The starting design is an 87-residue, largely helical minibinder, and its target is the ribonuclease VapC from Verrucomicrobiota. At the outset, the model cannot place it on the target with any confidence. Every structure and binding outcome here is a prediction from a modeled interface, with nothing measured.

Target: MIHLDTNILIDLVTAHPPQVAVIREWLEEGKILTVSAVAWSEFLNGPHTLTQKDAVRAILQGGVRPFDEDHAEQASRLFHQTGRRRGSHADCMIAAAALCAREPVATRNIKDFERFIPYGLLLERVPTISDIP

Starting design: MKGKKYREQIERLLEKIEKLGPKSAFGQIIVKLVRKVEKRDMDGKELYAVVRFVLNLEENDDMKELLLDLLDVLDEMEEDEEEERRR

Backbone model:
Amino acid sequence: MIHLDTNILIDLVTAHPPQVAVIREWLEEGKILTVSAVAWSEFLNGPHTLTQKDAVRAILQGGVRPFDEDHAEQASRLFHQTGRRRGSHADCMIAAAALCAREPVATRNIKDFERFIPYGLLLERVPTISDIP
Amino acid sequence: MKGKKYREQIERLLEKIEKLGPKSAFGQIIVKLVRKVEKRDMDGKELYAVVRFVLNLEENDDMKELLLDLLDVLDEMEEDEEEERRR
Repeated sequence: MIHLDTNILIDLVTAHPPQVAVIREWLEEGKILTVSAVAWSEFLNGPHTLTQKDAVRAILQGGVRPFDEDHAEQASRLFHQTGRRRGSHADCMIAAAALCAREPVATRNIKDFERFIPYGLLLERVPTISDIP
Repeated sequence: MKGKKYREQIERLLEKIEKLGPKSAFGQIIVKLVRKVEKRDMDGKELYAVVRFVLNLEENDDMKELLLDLLDVLDEMEEDEEEERRR
């Protein structure tokens, strides 16, 4: 499964063409999309309609994944290992959930997640995004 | 879902959507959601909204036509249900 961070969910809602193209390719390859409850909570805080929320939820065939004690402990380890940056807790939680499941994270914001790679996080390979003129 | 007419129309549309194969990533999602509505695990209004959302994302012209046909059937079903509730 591929864990989407909040940015990818927002791109899907706004129908951002490069991200929609990547998501379509993953689904055609048989990949299953999922999201941590942490990322879902952040997404729900945005100014999205009920229709948009329902549609994104339907596309997430892996569903919204629970965040439990093991995830919390892993998130704390990642937080301390990466310098205890203020405002990075959500990223640590999203990464921890994916890391515990041994599943990759997909994010538009590679810099926020690449620091977790030394600790075992997999990032989904960024395919060549077609720039539609 | 009411009436054999609508059920048969929807089943034909789902068969065509499935036959578009791997090039119809969003189509497989739509098939699963129609099954949820049939099981009453999902509201038909939610299905309509998701189909409209997916239609904006879909690039395959054949799939777009099928999704538009599905929306037409769903609209007709909703109109018939409203008339029955007003009686």

Each design mutates the best binder so far, called the reference, and is compared with it. Mutations are always in the binder, and target residues are identified as such.

## Design 1

For the binder carrying K23R, A25G and F53E, association with the target is predicted to be less favorable than for the starting design. K23R keeps a positive charge in a loop, A25G adds flexibility to helix 2, and F53E replaces an aromatic ring with an acid in helix 3. Neither binder has a reliable pose, so contacts cannot explain the loss. The starting design remains the reference.

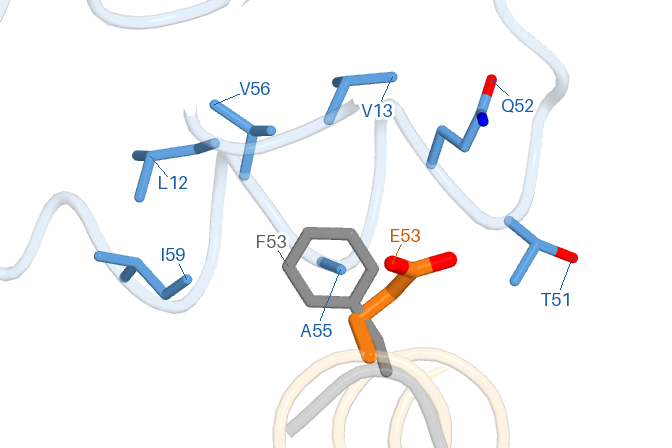
F53E near target L12, A55 and I59, with the old side chain gray, the new one orange and target residues blue. Only one of the repeated predictions is pictured each time, with dashes for its possible hydrogen bonds; the discussion ignores those that don't recur across predictions.

## Design 2

The prediction places I29V, L33T and L57P below the reference. The first two shrink hydrophobic side chains in helix 2, and the third puts proline, a poor helix former, into helix 3. Either kind of change could hurt, but there is still no trustworthy pose to inspect. None is kept.

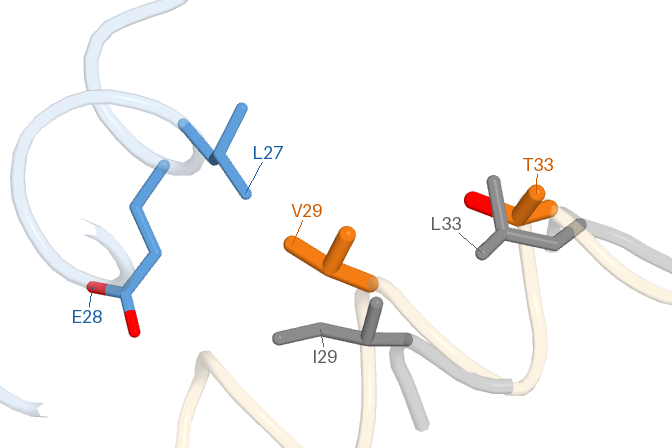
I29V and L33T near target L27 and E28, with the old binder laid onto the new pose.

## Design 3

My read on E58M is that it probably brings a large gain in affinity. Exchanging an acid for a flexible hydrophobe in the loop after helix 3 yields the first confident pose. Binder A25 in helix 2 sits against target L27 and G30, while binder F53 in helix 3 rests on target L12 and A55.

M58 itself only grazes target R24, too little to explain the gain, so the benefit may be indirect. This design becomes the reference.

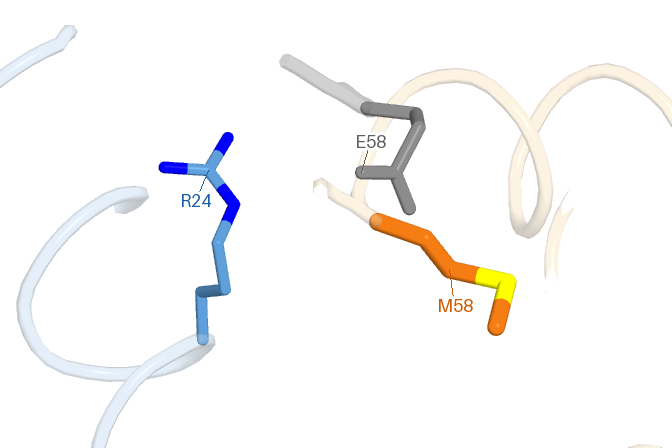
E58M beside target R24.

## Design 4

Together, K32R, F53E and N60S are predicted to weaken binding greatly. In the reference, K32 in helix 2 lies against target Q61 and hydrogen-bonds to it, while loop residue N60 just brushes target E28. The mutant has no dependable pose. F53E is a plausible culprit, since it puts a charge against the nonpolar target L12 and A55, but it is not tested alone. All three are dropped.

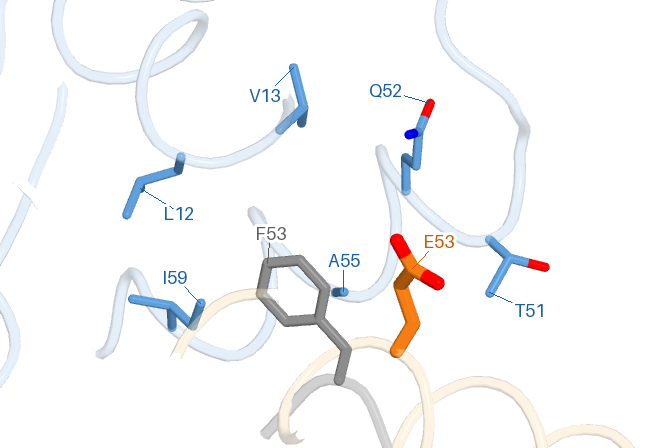
F53E among target L12, V13, A55 and I59.

## Design 5

With F53L, the modeled complex seems much more loosely bound. Leucine keeps the hydrophobic character, yet the binder no longer settles into a clear position. In this background, the larger ring's contact with target L12 and A55 may be needed to hold it in place. The reference keeps F53.

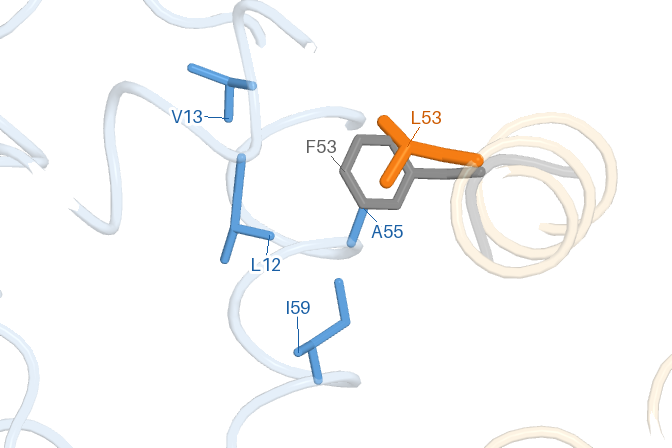
F53L beside target L12, V13, A55 and I59.

## Design 6

With A25Q, Q28S and K32Q, all in helix 2, predicted affinity increases. Q25 keeps alanine's backbone hydrogen bond to target L27 and its packing on target L27 and G30. Its longer side chain also reaches target K31 and I32, and it gains a hydrogen bond to the target G30 backbone. Glutamine seems suited to this loop, whose exposed backbone offers polar partners.

S28 rests against target Q61, which Q28 only skimmed, and Q32 preserves the hydrogen bond to that residue. Binder F53 also gains contact with target V13 and I59. The credit cannot be divided, and all three mutations enter the reference.

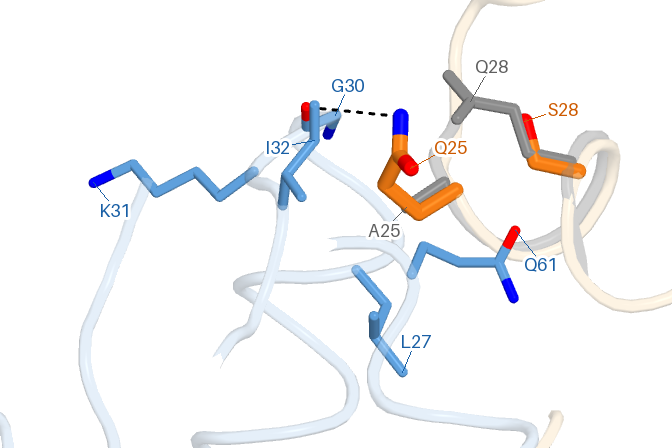
A25Q and Q28S with target L27, G30, K31, I32 and Q61.

## Design 7

The binder carrying E46Q, F53L and V54L, all in helix 3, is predicted to associate more favorably than the reference. E46 contacted target L50 and T51, hydrogen-bonding to the latter, but lay close to the like charge of target D54. Neutral Q46 instead packs against that aspartate and hydrogen-bonds to it, plausibly relieving repulsion.

L53 loses target V13 but retains target L12, A55 and I59. L54 reaches target I59, where valine had no steady contact. Elsewhere, binder V50 gains target A58, binder N56 gains a backbone hydrogen bond to target R24, and S28 takes over from Q32 in hydrogen-bonding to target Q61.

Notice that F53L alone was very costly in design 5. The mutations added since may compensate for the smaller side chain, so this does not show that leucine is preferred. All three are carried forward.

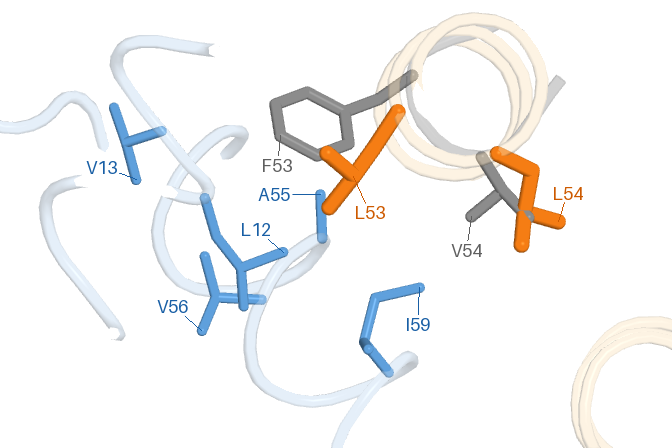
F53L and V54L near target L12, V13, A55, V56 and I59.

## Design 8

The prediction puts Q32N, V50G and E59R far below the reference. Position 32 makes only glancing contact with target Q61 either way. In the loop, E59 formed a salt bridge with target R24 while sitting near the like-charged target E28. R59 reverses this, pairing with target E28 while facing the positive target R24.

V50 packed on target A55 and A58, which glycine hardly reaches. The S28 hydrogen bond to target Q61 and the I29 contact with target I59 also disappear, though some contacts form elsewhere. V50G is a reasonable suspect, since glycine both removes packing and destabilizes helices. The reference stays.

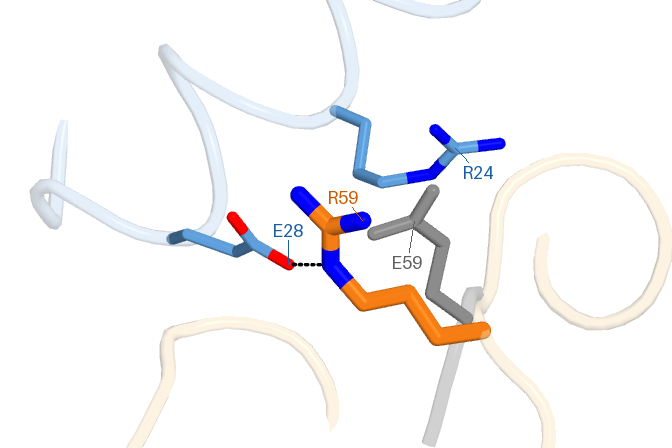
E59R with target R24 and E28.

## Design 9

For M42L, R52Q and E59R, I expect no real difference in affinity. Neither loop position 42 nor helix 3 position 52 contacts the target steadily, before or after. R59 again exchanges a salt bridge with target R24 for one with target E28, while binder F26 loses its contact with target E28.

With opposite charges side by side on the target, either sign seems to find one attraction and one repulsion. This points toward the other mutations as the trouble in design 8. The reference is unchanged.

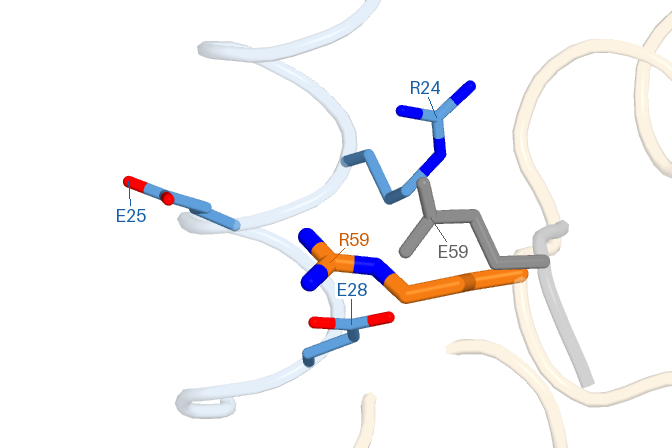
E59R near target R24, E25 and E28.

## Design 10

L57R is predicted to weaken binding severely. At the end of helix 3, L57 nestles against target L12, I23 and I59, and its backbone hydrogen-bonds to target R24. With arginine, the pose becomes uncertain. A charged group probably fits poorly in this hydrophobic patch, especially beside another arginine. L57 is retained.

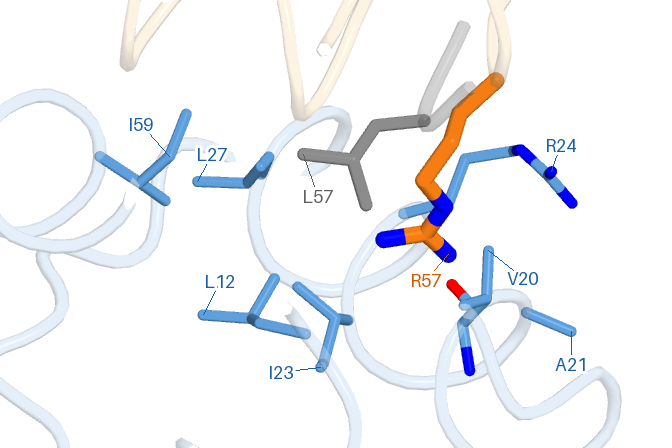
L57R laid onto the earlier design's pose, among target L12, I23, R24, L27 and I59.

## Design 11

With I29L, the modeled complex seems far less tightly bound. Both isomers pack from helix 2 onto target I59 and Q61. Binder L57 shifts from target I59 to target V20, while F26 gains target R24 and L53 gains target V56. These changes do not readily explain so large a loss, although isoleucine's branching may help position its neighbors. I29 stays.

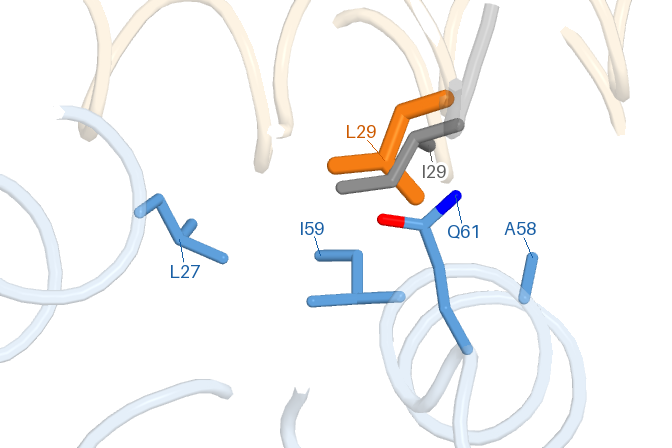
I29L beside target L27, A58, I59 and Q61.

## Design 12

With S24D, L57Y and R87Q, affinity will probably fall sharply. Loop residue S24 lightly touched target L27, E28 and G30, whereas D24 presses against target E28, bringing two acids together. Position 87, at the binder's end, has no steady contact in either form.

Y57 hydrogen-bonds to the backbone of target D11 and L12 and packs on target L12, A15, V20 and I23, but leaves target I59. Binder A49 and V50 also lose contact with target T51 and A58, respectively. The larger ring may displace helix 3, though its effect cannot be separated from that of S24D. New hydrogen bonds do not guarantee a better design, and these mutations are discarded.

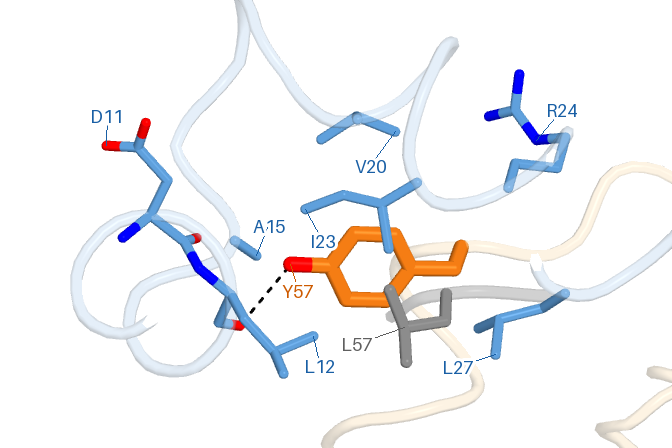
L57Y among target D11, L12, A15, V20, I23, R24 and L27.

## Design 13

For the binder carrying S24F, F26I and K45S, predicted association is strongly disfavored relative to the reference. F26 in helix 2 lay against target L27 and E28, while K45 in helix 3 made only marginal contact with target T51. The mutant cannot be placed reliably. Losing the ring at 26 or crowding the loop at 24 could be responsible. None is adopted.

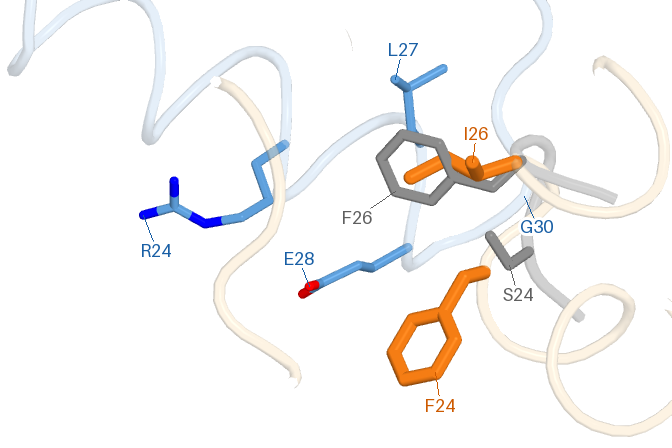
F26I and S24F near target R24, L27, E28 and G30.

## Design 14

The model places S24P, F26V and L54V well below the reference, again without a clear pose. Proline constrains the loop before helix 2, valine at 26 offers less surface to target L27 and E28, and position 54 reverts to a residue that previously did not reach target I59. As in design 13, positions 24 and 26 change together, so neither can be singled out. The reference stands.

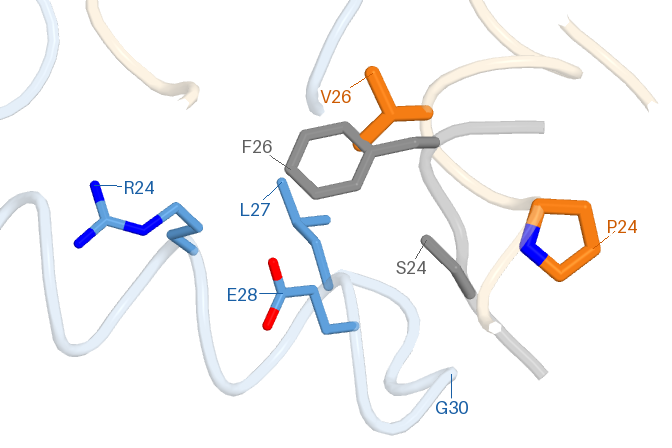
F26V and S24P near target R24, L27, E28 and G30.

## Design 15

My read on Q25H is a probable large loss in affinity. Q25 packed on target L27, G30 and K31 and hydrogen-bonded to the backbone of the first two. With histidine, no convincing pose remains. Since alanine supported a pose earlier, a lost side-chain hydrogen bond is unlikely to be the whole story, and the rigid ring may fit this loop poorly. Q25 is kept.

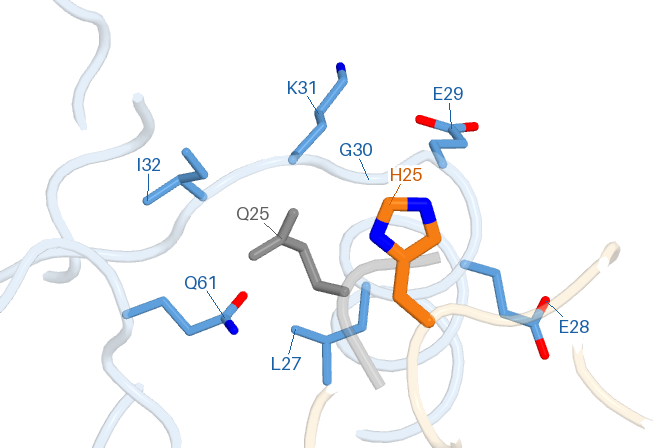
Q25H beside target L27, G30, K31 and I32.

## Design 16

L57N is expected to weaken binding substantially. Asparagine is close to leucine in size, but offers a polar amide to target L12, I23 and I59, and the binder loses its defined position. Alongside L57R, this suggests that the patch needs a nonpolar partner. The mutation is not kept.

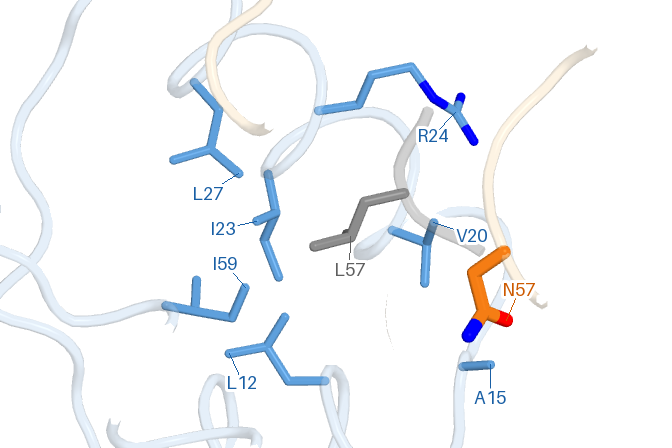
L57N laid onto the earlier design's pose, among target L12, V20, I23, L27 and I59.

## What the target wants

Design 7 is the best overall, with a confident modeled interface and far better predicted binding than the start. It carries A25Q, Q28S, K32Q, E46Q, F53L, V54L and E58M.

Final design: MKGKKYREQIERLLEKIEKLGPKSQFGSIIVQLVRKVEKRDMDGKQLYAVVRLLLNLMENDDMKELLLDLLDVLDEMEEDEEEERRR

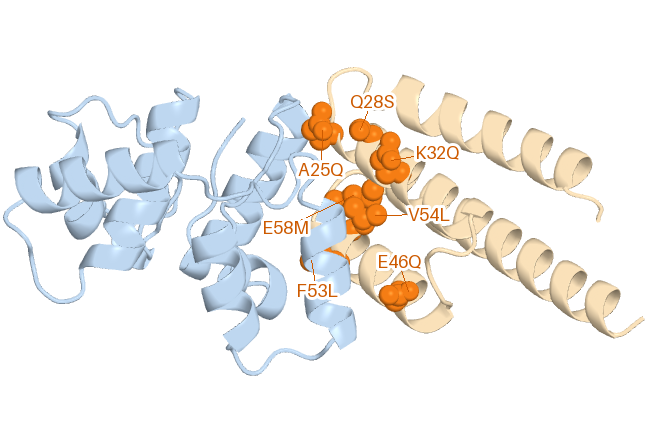
The final complex, with the target pale blue, the binder pale orange and side chains that differ from the start as orange spheres.

The predictions favor a hydrophobic center against target L12, I23, A55, A58 and I59, supplied by binder I29, V50, L53, L54 and L57. Shape appears to matter, with isoleucine preferred over leucine at 29 and leucine the best residue tried at 57. Position 53 favors a sizable hydrophobe, with leucine tolerated only in the later background. Methionine is favored over glutamate at 58 despite little direct contact.

Around that center, the favored design uses neutral hydrogen-bonding side chains: Q25 against the target G30 backbone, S28 against target Q61 and Q46 against target D54. Binder F26 covers target L27 and E28, and the backbones of binder K23, Q25, N56 and L57 add hydrogen bonds. Position 59 appears to accept either charge.

The predictions argue against charged or polar residues at 57 and histidine at 25. More tentatively, because these changes came in groups, they discourage an acid at 53, glycine at 50, and replacing the small serine at 24 or the aromatic ring at 26.